Scientist: The target is a 3-hydroxyacyl-ACP dehydratase from Desulfuromonadales, possibly just one domain of it.

Target sequence: MNRMRKAIIASAVGPVELAEGSGKQSFSFDETFLGFAGHFPGYPILPGVLQNLLAQVVSEQVISDPVEFRAIQRAKFSRQLRPGDQIEVEVICRDKEGALYCATKMRVGSEEASSFTLILEKKATT

Starting 78-residue minibinder: RNPNYLVFPEPADPKDPDDVTIDVKYDKKKDRWVVPGFTVVPKNPELLKALPPIPGATAEVATRDGKTYIITALPIDD

Modelled complex:
Amino acid sequence: MNRMRKAIIASAVGPVELAEGSGKQSFSFDETFLGFAGHFPGYPILPGVLQNLLAQVVSEQVISDPVEFRAIQRAKFSRQLRPGDQIEVEVICRDKEGALYCATKMRVGSEEASSFTLILEKKATT
Amino acid sequence: RNPNYLVFPEPADPKDPDDVTIDVKYDKKKDRWVVPGFTVVPKNPELLKALPPIPGATAEVATRDGKTYIITALPIDD
């Protein structure tokens, strides 16, 4: 597990709330989170690639099999995520022809900050 | 084990956010990532300063519709 994954997991506000094929987990990052480094001086914003990684971390808890990232579809960012925001990550994962489509919504309070679908493939067991 | 990467473009200017949808996919046949609608351009070191300090992370500069983006490839595992 790399440093970024460890820092994300340590920033969880509570455990994932699991249901069949779905999960919801909240995160909060302060200004010292390494994902803000250089992005941007004086105005920290959570990078979009790390929003994708947040969703993968939550999706991996929903999916019992090991998975690999393959695609992102229809990514839209409507609100910047900043230090101190409590970020609710909700994923709904559906199996479609051997790939897992994990529809993600990220919110701060009632305000949607981003939405996208992660497409994951189960790792071959060999 | 082979590391897996997240690949994603984001606007280089935080004051000019993108409200247009973005797609990314891995092309298994060509063993490379495809970001439809983006044109990779020569690297600009000043724009690449926003790369998160993660070992193995890389970035490219790209354009779409006259806007500059940074396409980040971020390792998911060690």
């Amino acid at each position: 597990m790399n440093r970024m994954r460890k820092a994300i997991i340590a920033s969880a506000v509570g455990p994932v709330e699991l249901a069949e094929g779905s999960g919801k987990q909240s995160f909060s990052f302060d200004e010292t989170f390494l994902g803000f480094a250089g992005h941007f001086p004086g105005y920290p914003i959570l990078p979009g690639v790390l929003q994708n990684l947040l969703a993968q971390v939550v999706s991996e808890q929903v999916i019992s099999d090991p998975v690999e990232f393959r695609a992102i579809q229809r990514a839209k960012f409507s609100r910047q995520l900043r230090p101190g925001d409590q970020i609710e990550v909700e994923v709904i994962c559906r199996d479609k022809e051997g790939a897992l489509y994990c529809a993600t919504k990220m919110r701060v309070g009632s305000e949607e900050a981003s939405s996208f679908t992660l497409i994951l493939e189960k790792k071959a067991t060999t | 084990r082979n590391p897996n990467y997240l690949v994603f473009p984001e606007p280089a200017d935080p004051k000019d956010p993108d409200d247009v949808t973005i797609d990314v996919k891995y092309d298994k046949k060509k063993d490379r990532w495809v970001v439809p609608g983006f044109t990779v351009v020569p690297k600009n070191p000043e724009l690449l300063k926003a790369l998160p300090p993660i070992p193995g992370a890389t970035a490219e500069v790209a354009t779409r519709d006259g806007k500059t983006y940074i396409i980040t490839a971020l390792p998911i595992d060690d």

Where does it sit?

Colleague: Its second strand pairs with the target strand running from R70 to A75, and other parts reach the helix around V49, the H39 loop and the N-terminus. All structures and outcomes here are computed, not measured.

Scientist: Take the binder substitutions P14H, Y26D and D78V. P14 touches target F40 and Q80, Y26 pairs with target R70, and D78 hydrogen-bonds to the target's N-terminus.

Colleague: Predicted binding is sharply reduced. No reliable pose emerges, so the cause is unclear.

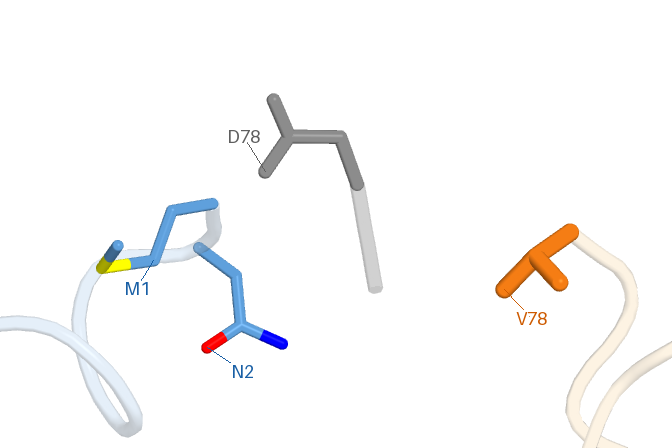
D78V overlaid on the earlier pose near target M1 and N2, with the old side chain gray, the new one orange and target residues blue. Dashes in these pictures mark polar contacts in a single prediction; the text follows the consensus of the predictions, so the two can differ.

Scientist: What about N4T, E10H and T72S? N4 touches target E68, E10 hydrogen-bonds to target H39 and G48, and T72 meets target V49.

Colleague: The modelled interface deteriorates badly, leaving no trustworthy pose. Losing the glutamate's hydrogen bonds may contribute.

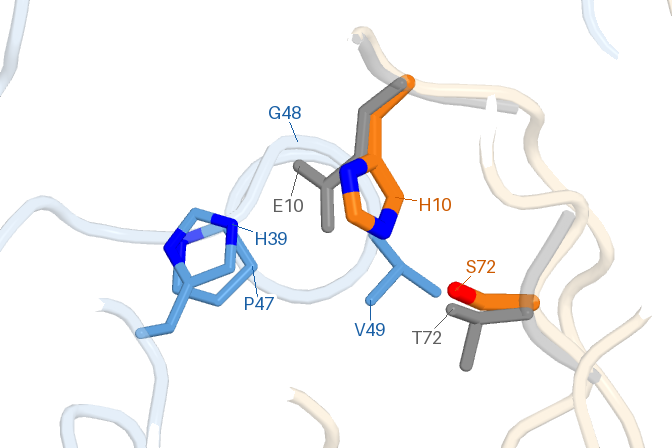
E10H and T72S with target H39, P47, G48 and V49.

Scientist: E10Y changes that glutamate too, alongside K25R, where the lysine grazes target R70 and A71.

Colleague: Predicted binding is reduced. Arginine grazes the same pair, while tyrosine only brushes target H39, probably a poor replacement for a carboxylate accepting hydrogen bonds.

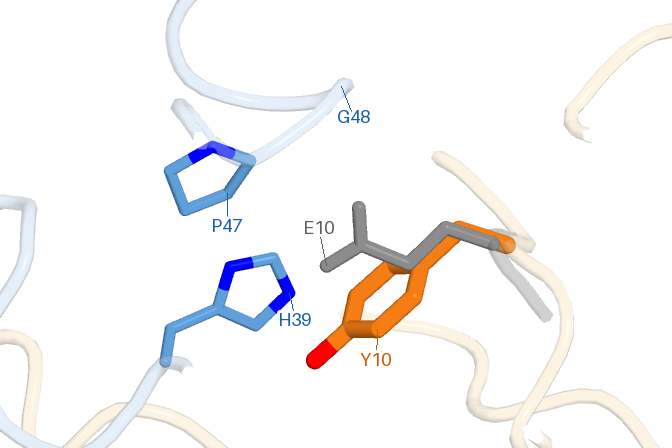
E10Y with target H39, P47 and G48.

Scientist: And E10D, P14V and I76H? Besides the E10 and P14 contacts, this involves I76, which lies against target Q56 and F69.

Colleague: The modelled interface deteriorates severely, with no dependable pose. Aspartate keeps the charge but may be too short, though either companion could be responsible.

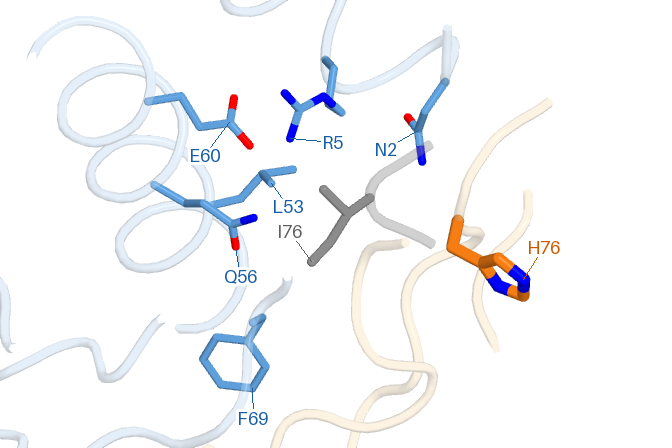
I76H with target N2, R5, L53, Q56 and F69.

Scientist: Consider F8G and Y26F. F8 contacts target G48, V49, I72, A75 and F77, and Y26 lies along target R70.

Colleague: Predicted binding is improved, and this becomes the parent sequence. G8 skims target V49 and N52, and F26 loses the backbone bond to target R70. Elsewhere, binder L6 gains target Q56 and binder P11 gains target F77. Removing the ring at position 8 may let the strand settle, but neither substitution is tested alone.

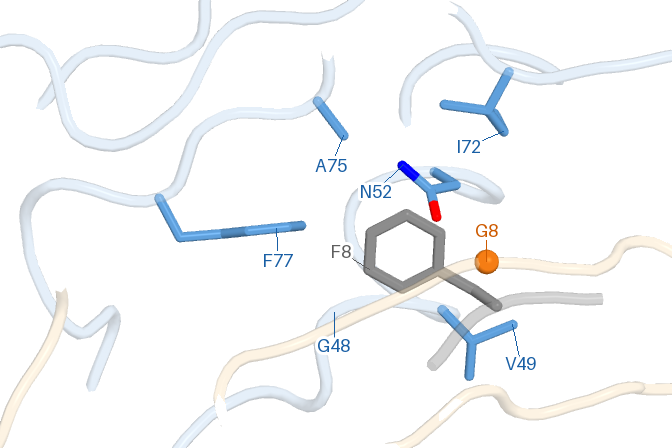
F8G with target G48, V49, I72, A75 and F77.

Scientist: How do P11E and A50L fare? P11 rests on target F77, and A50 lightly touches the target's H39 loop.

Colleague: Predicted binding is greatly reduced. E11 retains target F77 and L50 meets target F40, but binder P52 and P53 lose contacts. Leucine's bulk may displace that loop.

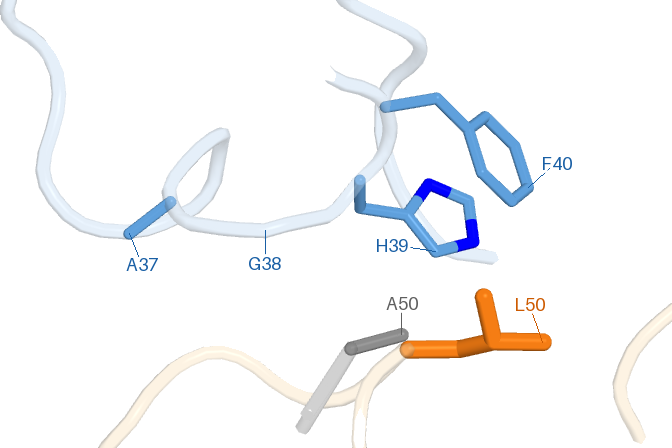
A50L with target A37, G38, H39 and F40.

Scientist: Take G8S and L51D. G8 skims target V49 and N52, and L51 skims target A37.

Colleague: The modelled interface deteriorates markedly. Serine gains a hydrogen bond to target N52, but D51 makes no lasting contact and binder P11 leaves target F77. Even a small side chain may shift the strand, or the new charge may disturb the loop.

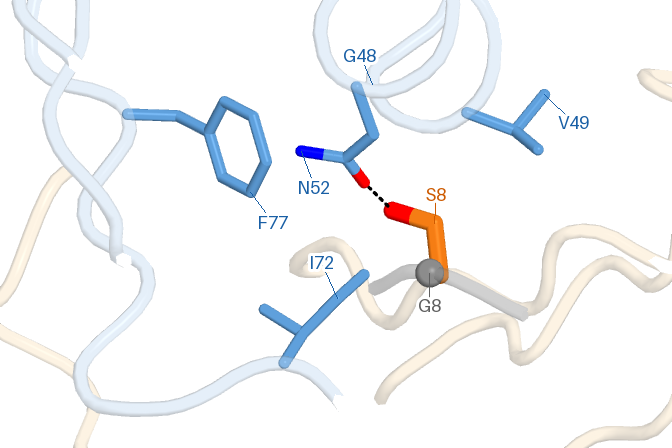
G8S with target V49, N52 and F77.

Scientist: What of K15S, K29D and K43V? K15 grazes target Q80, and the other lysines have no consistent contact.

Colleague: The modelled interface improves, giving a new parent sequence. The new residues add no contacts, but binder F26 regains the backbone bond to target R70, and binder I22 and A50 settle against target A75 and F40 respectively. Less positive charge might suit a site rich in arginine, though the contacts don't establish that.

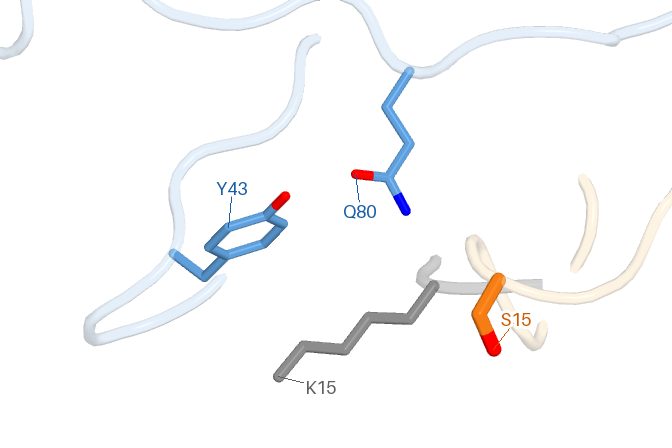
K15S with target Y43 and Q80.

Scientist: And Y5F with T21L? Y5 brushes target F69, and T21 lies against target R74.

Colleague: Predicted binding is essentially unchanged, so the parent sequence stays. F5 behaves like the tyrosine, and leucine adds target K76, perhaps offset by contacts lost elsewhere.

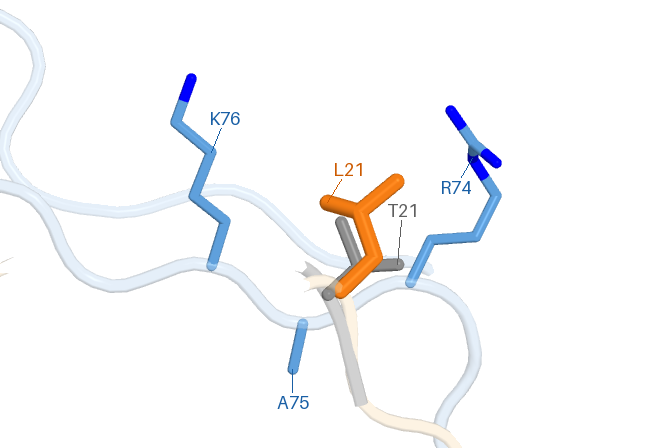
T21L with target R74, A75 and K76.

Scientist: Consider D18L, W33F and A50N. D18 touches target K76 and bonds to target F77's backbone, W33 covers target F69 and R70, and A50 meets target H39 and F40.

Colleague: Predicted binding is much reduced. L18 keeps both partners, but F33 loses target R70 and N50 loses target H39. The smaller ring probably spans less surface, and removing a negative charge beside target K76 may also cost.

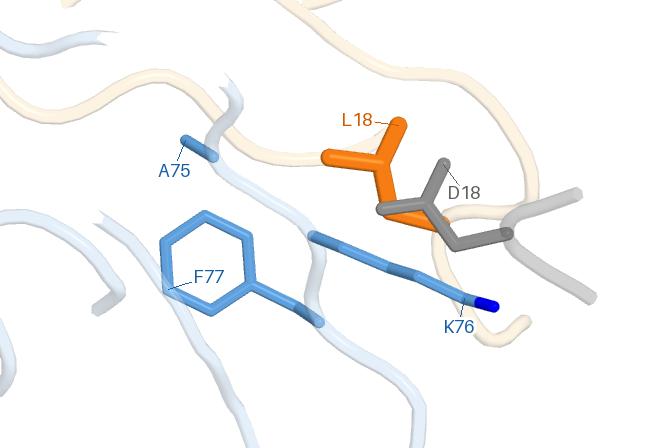
D18L with target A75, K76 and F77.

Scientist: What about P9R and L47F? P9 sits against target F77, and L47 grazes target F40.

Colleague: The modelled interface deteriorates drastically, and the pose is uncertain. A long, charged arginine may suit that nonpolar spot poorly.

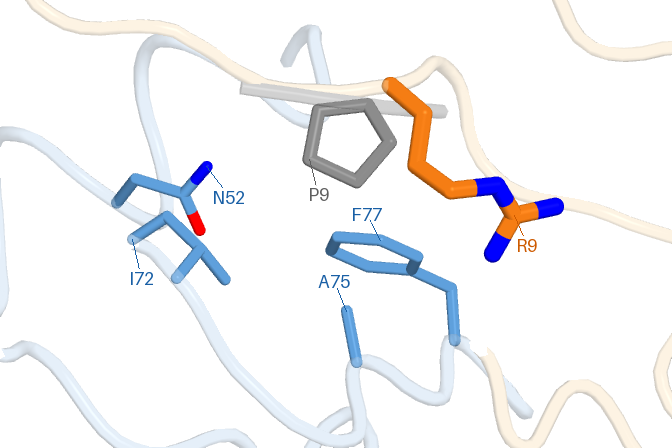
P9R with target N52, I72, A75 and F77.

Scientist: Take E10H, P53I and D78I. E10 bonds to target H39, P53 touches target L34 and A37, and D78 bonds to target M1.

Colleague: Again there is a large reduction in predicted binding, with no credible pose. Every design replacing E10 fares worse, though none replaces it alone.

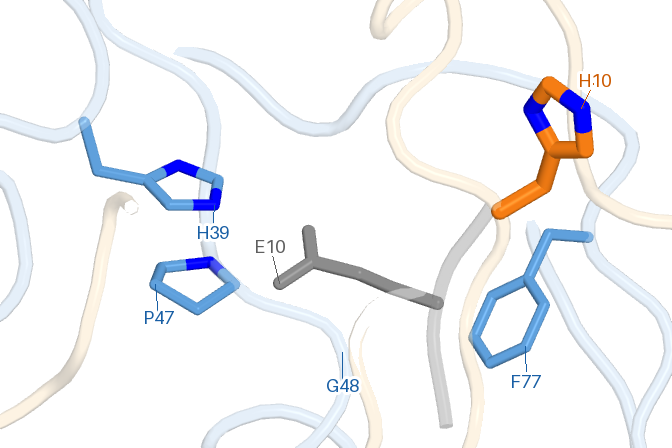
E10H overlaid on the earlier pose with target H39, P47, G48 and F77.

Scientist: How about I54H and I76S? I54 touches target M4, while I76 touches target L53 and makes a backbone bond to target R5.

Colleague: The modelled interface deteriorates substantially. H54 has no stable partner, and S76 just brushes target N2. Polar replacements probably give up useful hydrophobic packing.

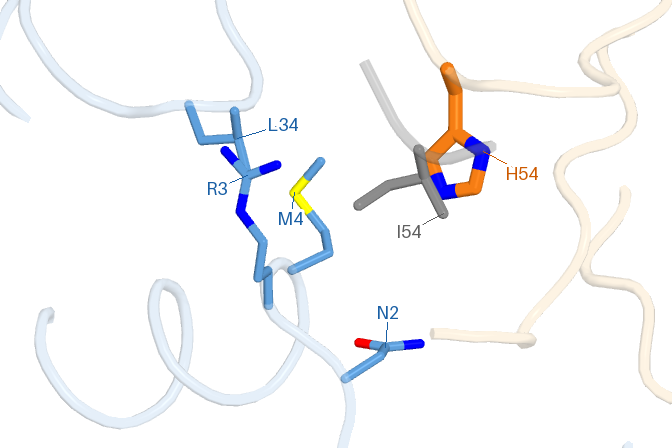
I54H with target N2, R3, M4 and L34.

Scientist: And K49M with I76M? K49 grazes target A37 and G38, and I76 has those same contacts.

Colleague: Predicted binding is reduced. M49 skims target G38, and M76 trades target L53 and R5 for M1. Isoleucine's branched shape may matter as well as its hydrophobicity.

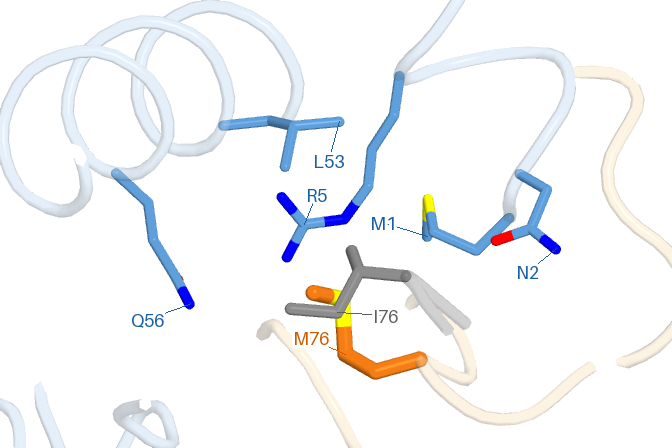
I76M with target M1, N2, R5 and L53.

Scientist: P9H and K49Q also alter the proline against target F77 and the lysine near target G38.

Colleague: The modelled interface deteriorates heavily. Glutamine touches as lightly as lysine did, while histidine only grazes target F77 and nearby residues. As with arginine, a larger polar side chain may fit poorly here.

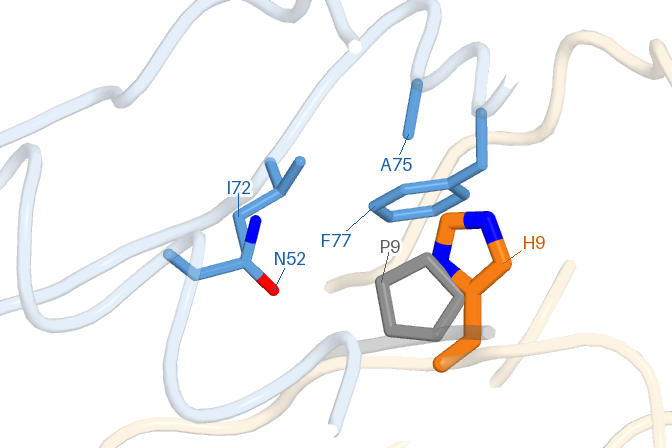
P9H with target N52, I72, A75 and F77.

Scientist: What about P3L, A50Y and P75S? P3 touches target E68, A50 meets target H39 and F40, and P75's backbone bonds to target N2.

Colleague: Predicted binding is strongly reduced. S75 keeps its bond, but L3 loses contact, Y50 retains only target F40, and binder E10 loses its bond to target H39. Position 50 may have little room.

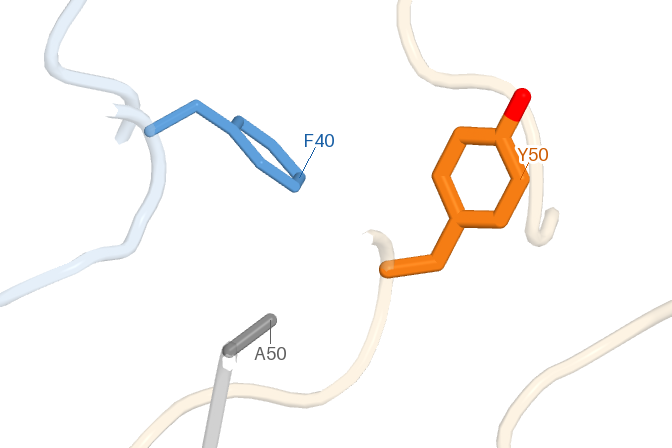
A50Y with target F40, the old binder overlaid on the new pose.

Scientist: Consider T21R, P53V and T72W. T21 touches target R74, P53 target L34 and A37, and T72 target V49.

Colleague: The modelled interface deteriorates considerably. W72 still meets target V49, and V53 swaps its packing for a backbone bond to target G38. R21 puts a positive charge beside target R74, a likely repulsion that leucine avoids.

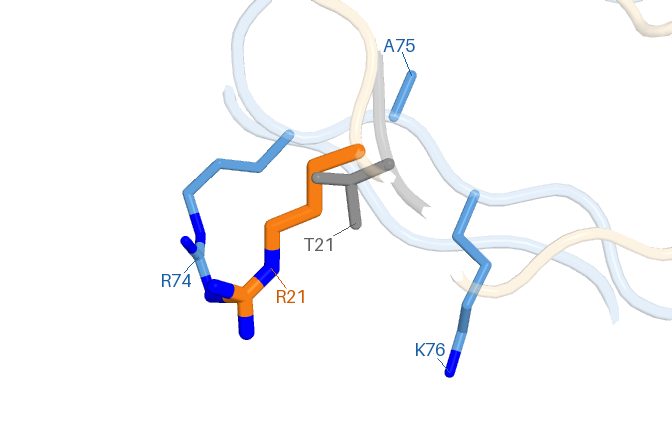
T21R with target R74, A75 and K76.

Scientist: Which design is best overall?

Colleague: The one carrying F8G, Y26F, K15S, K29D and K43V. Its predicted binding is greatly improved over the start, and its modelled interface is confident.

Final sequence: RNPNYLVGPEPADPSDPDDVTIDVKFDKDKDRWVVPGFTVVPVNPELLKALPPIPGATAEVATRDGKTYIITALPIDD

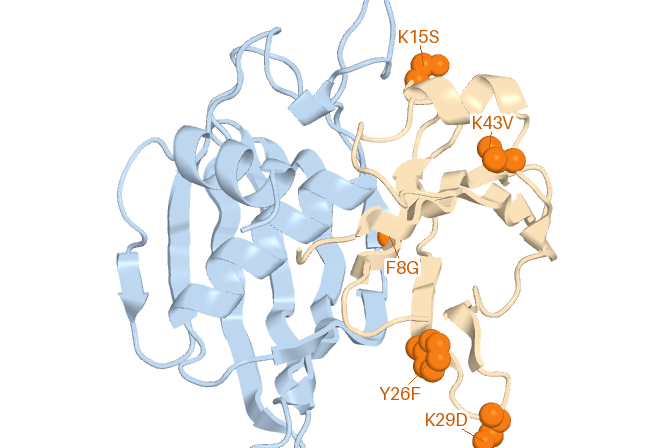
The final complex, with the target pale blue, the binder pale orange and side chains differing from the start as orange spheres.

Scientist: So what does this target want?

Colleague: The predictions favor backbone pairing from binder I22, V24 and F26 to the target's edge strand, with E10 reaching target H39. Nonpolar contacts surround these: binder L6 against target L53 and F69, P9 and P11 against target F77, W33 across target F69 and R70, and I54 and I76 against target M4 and L53 respectively. They also favor glycine at binder position 8, alanine at 50 and fewer surface lysines. They disfavor positive charge beside target R74, larger polar residues at binder position 9, and polar replacements for the two isoleucines at 54 and 76. Since substitutions always come in groups, each single-position preference remains an inference.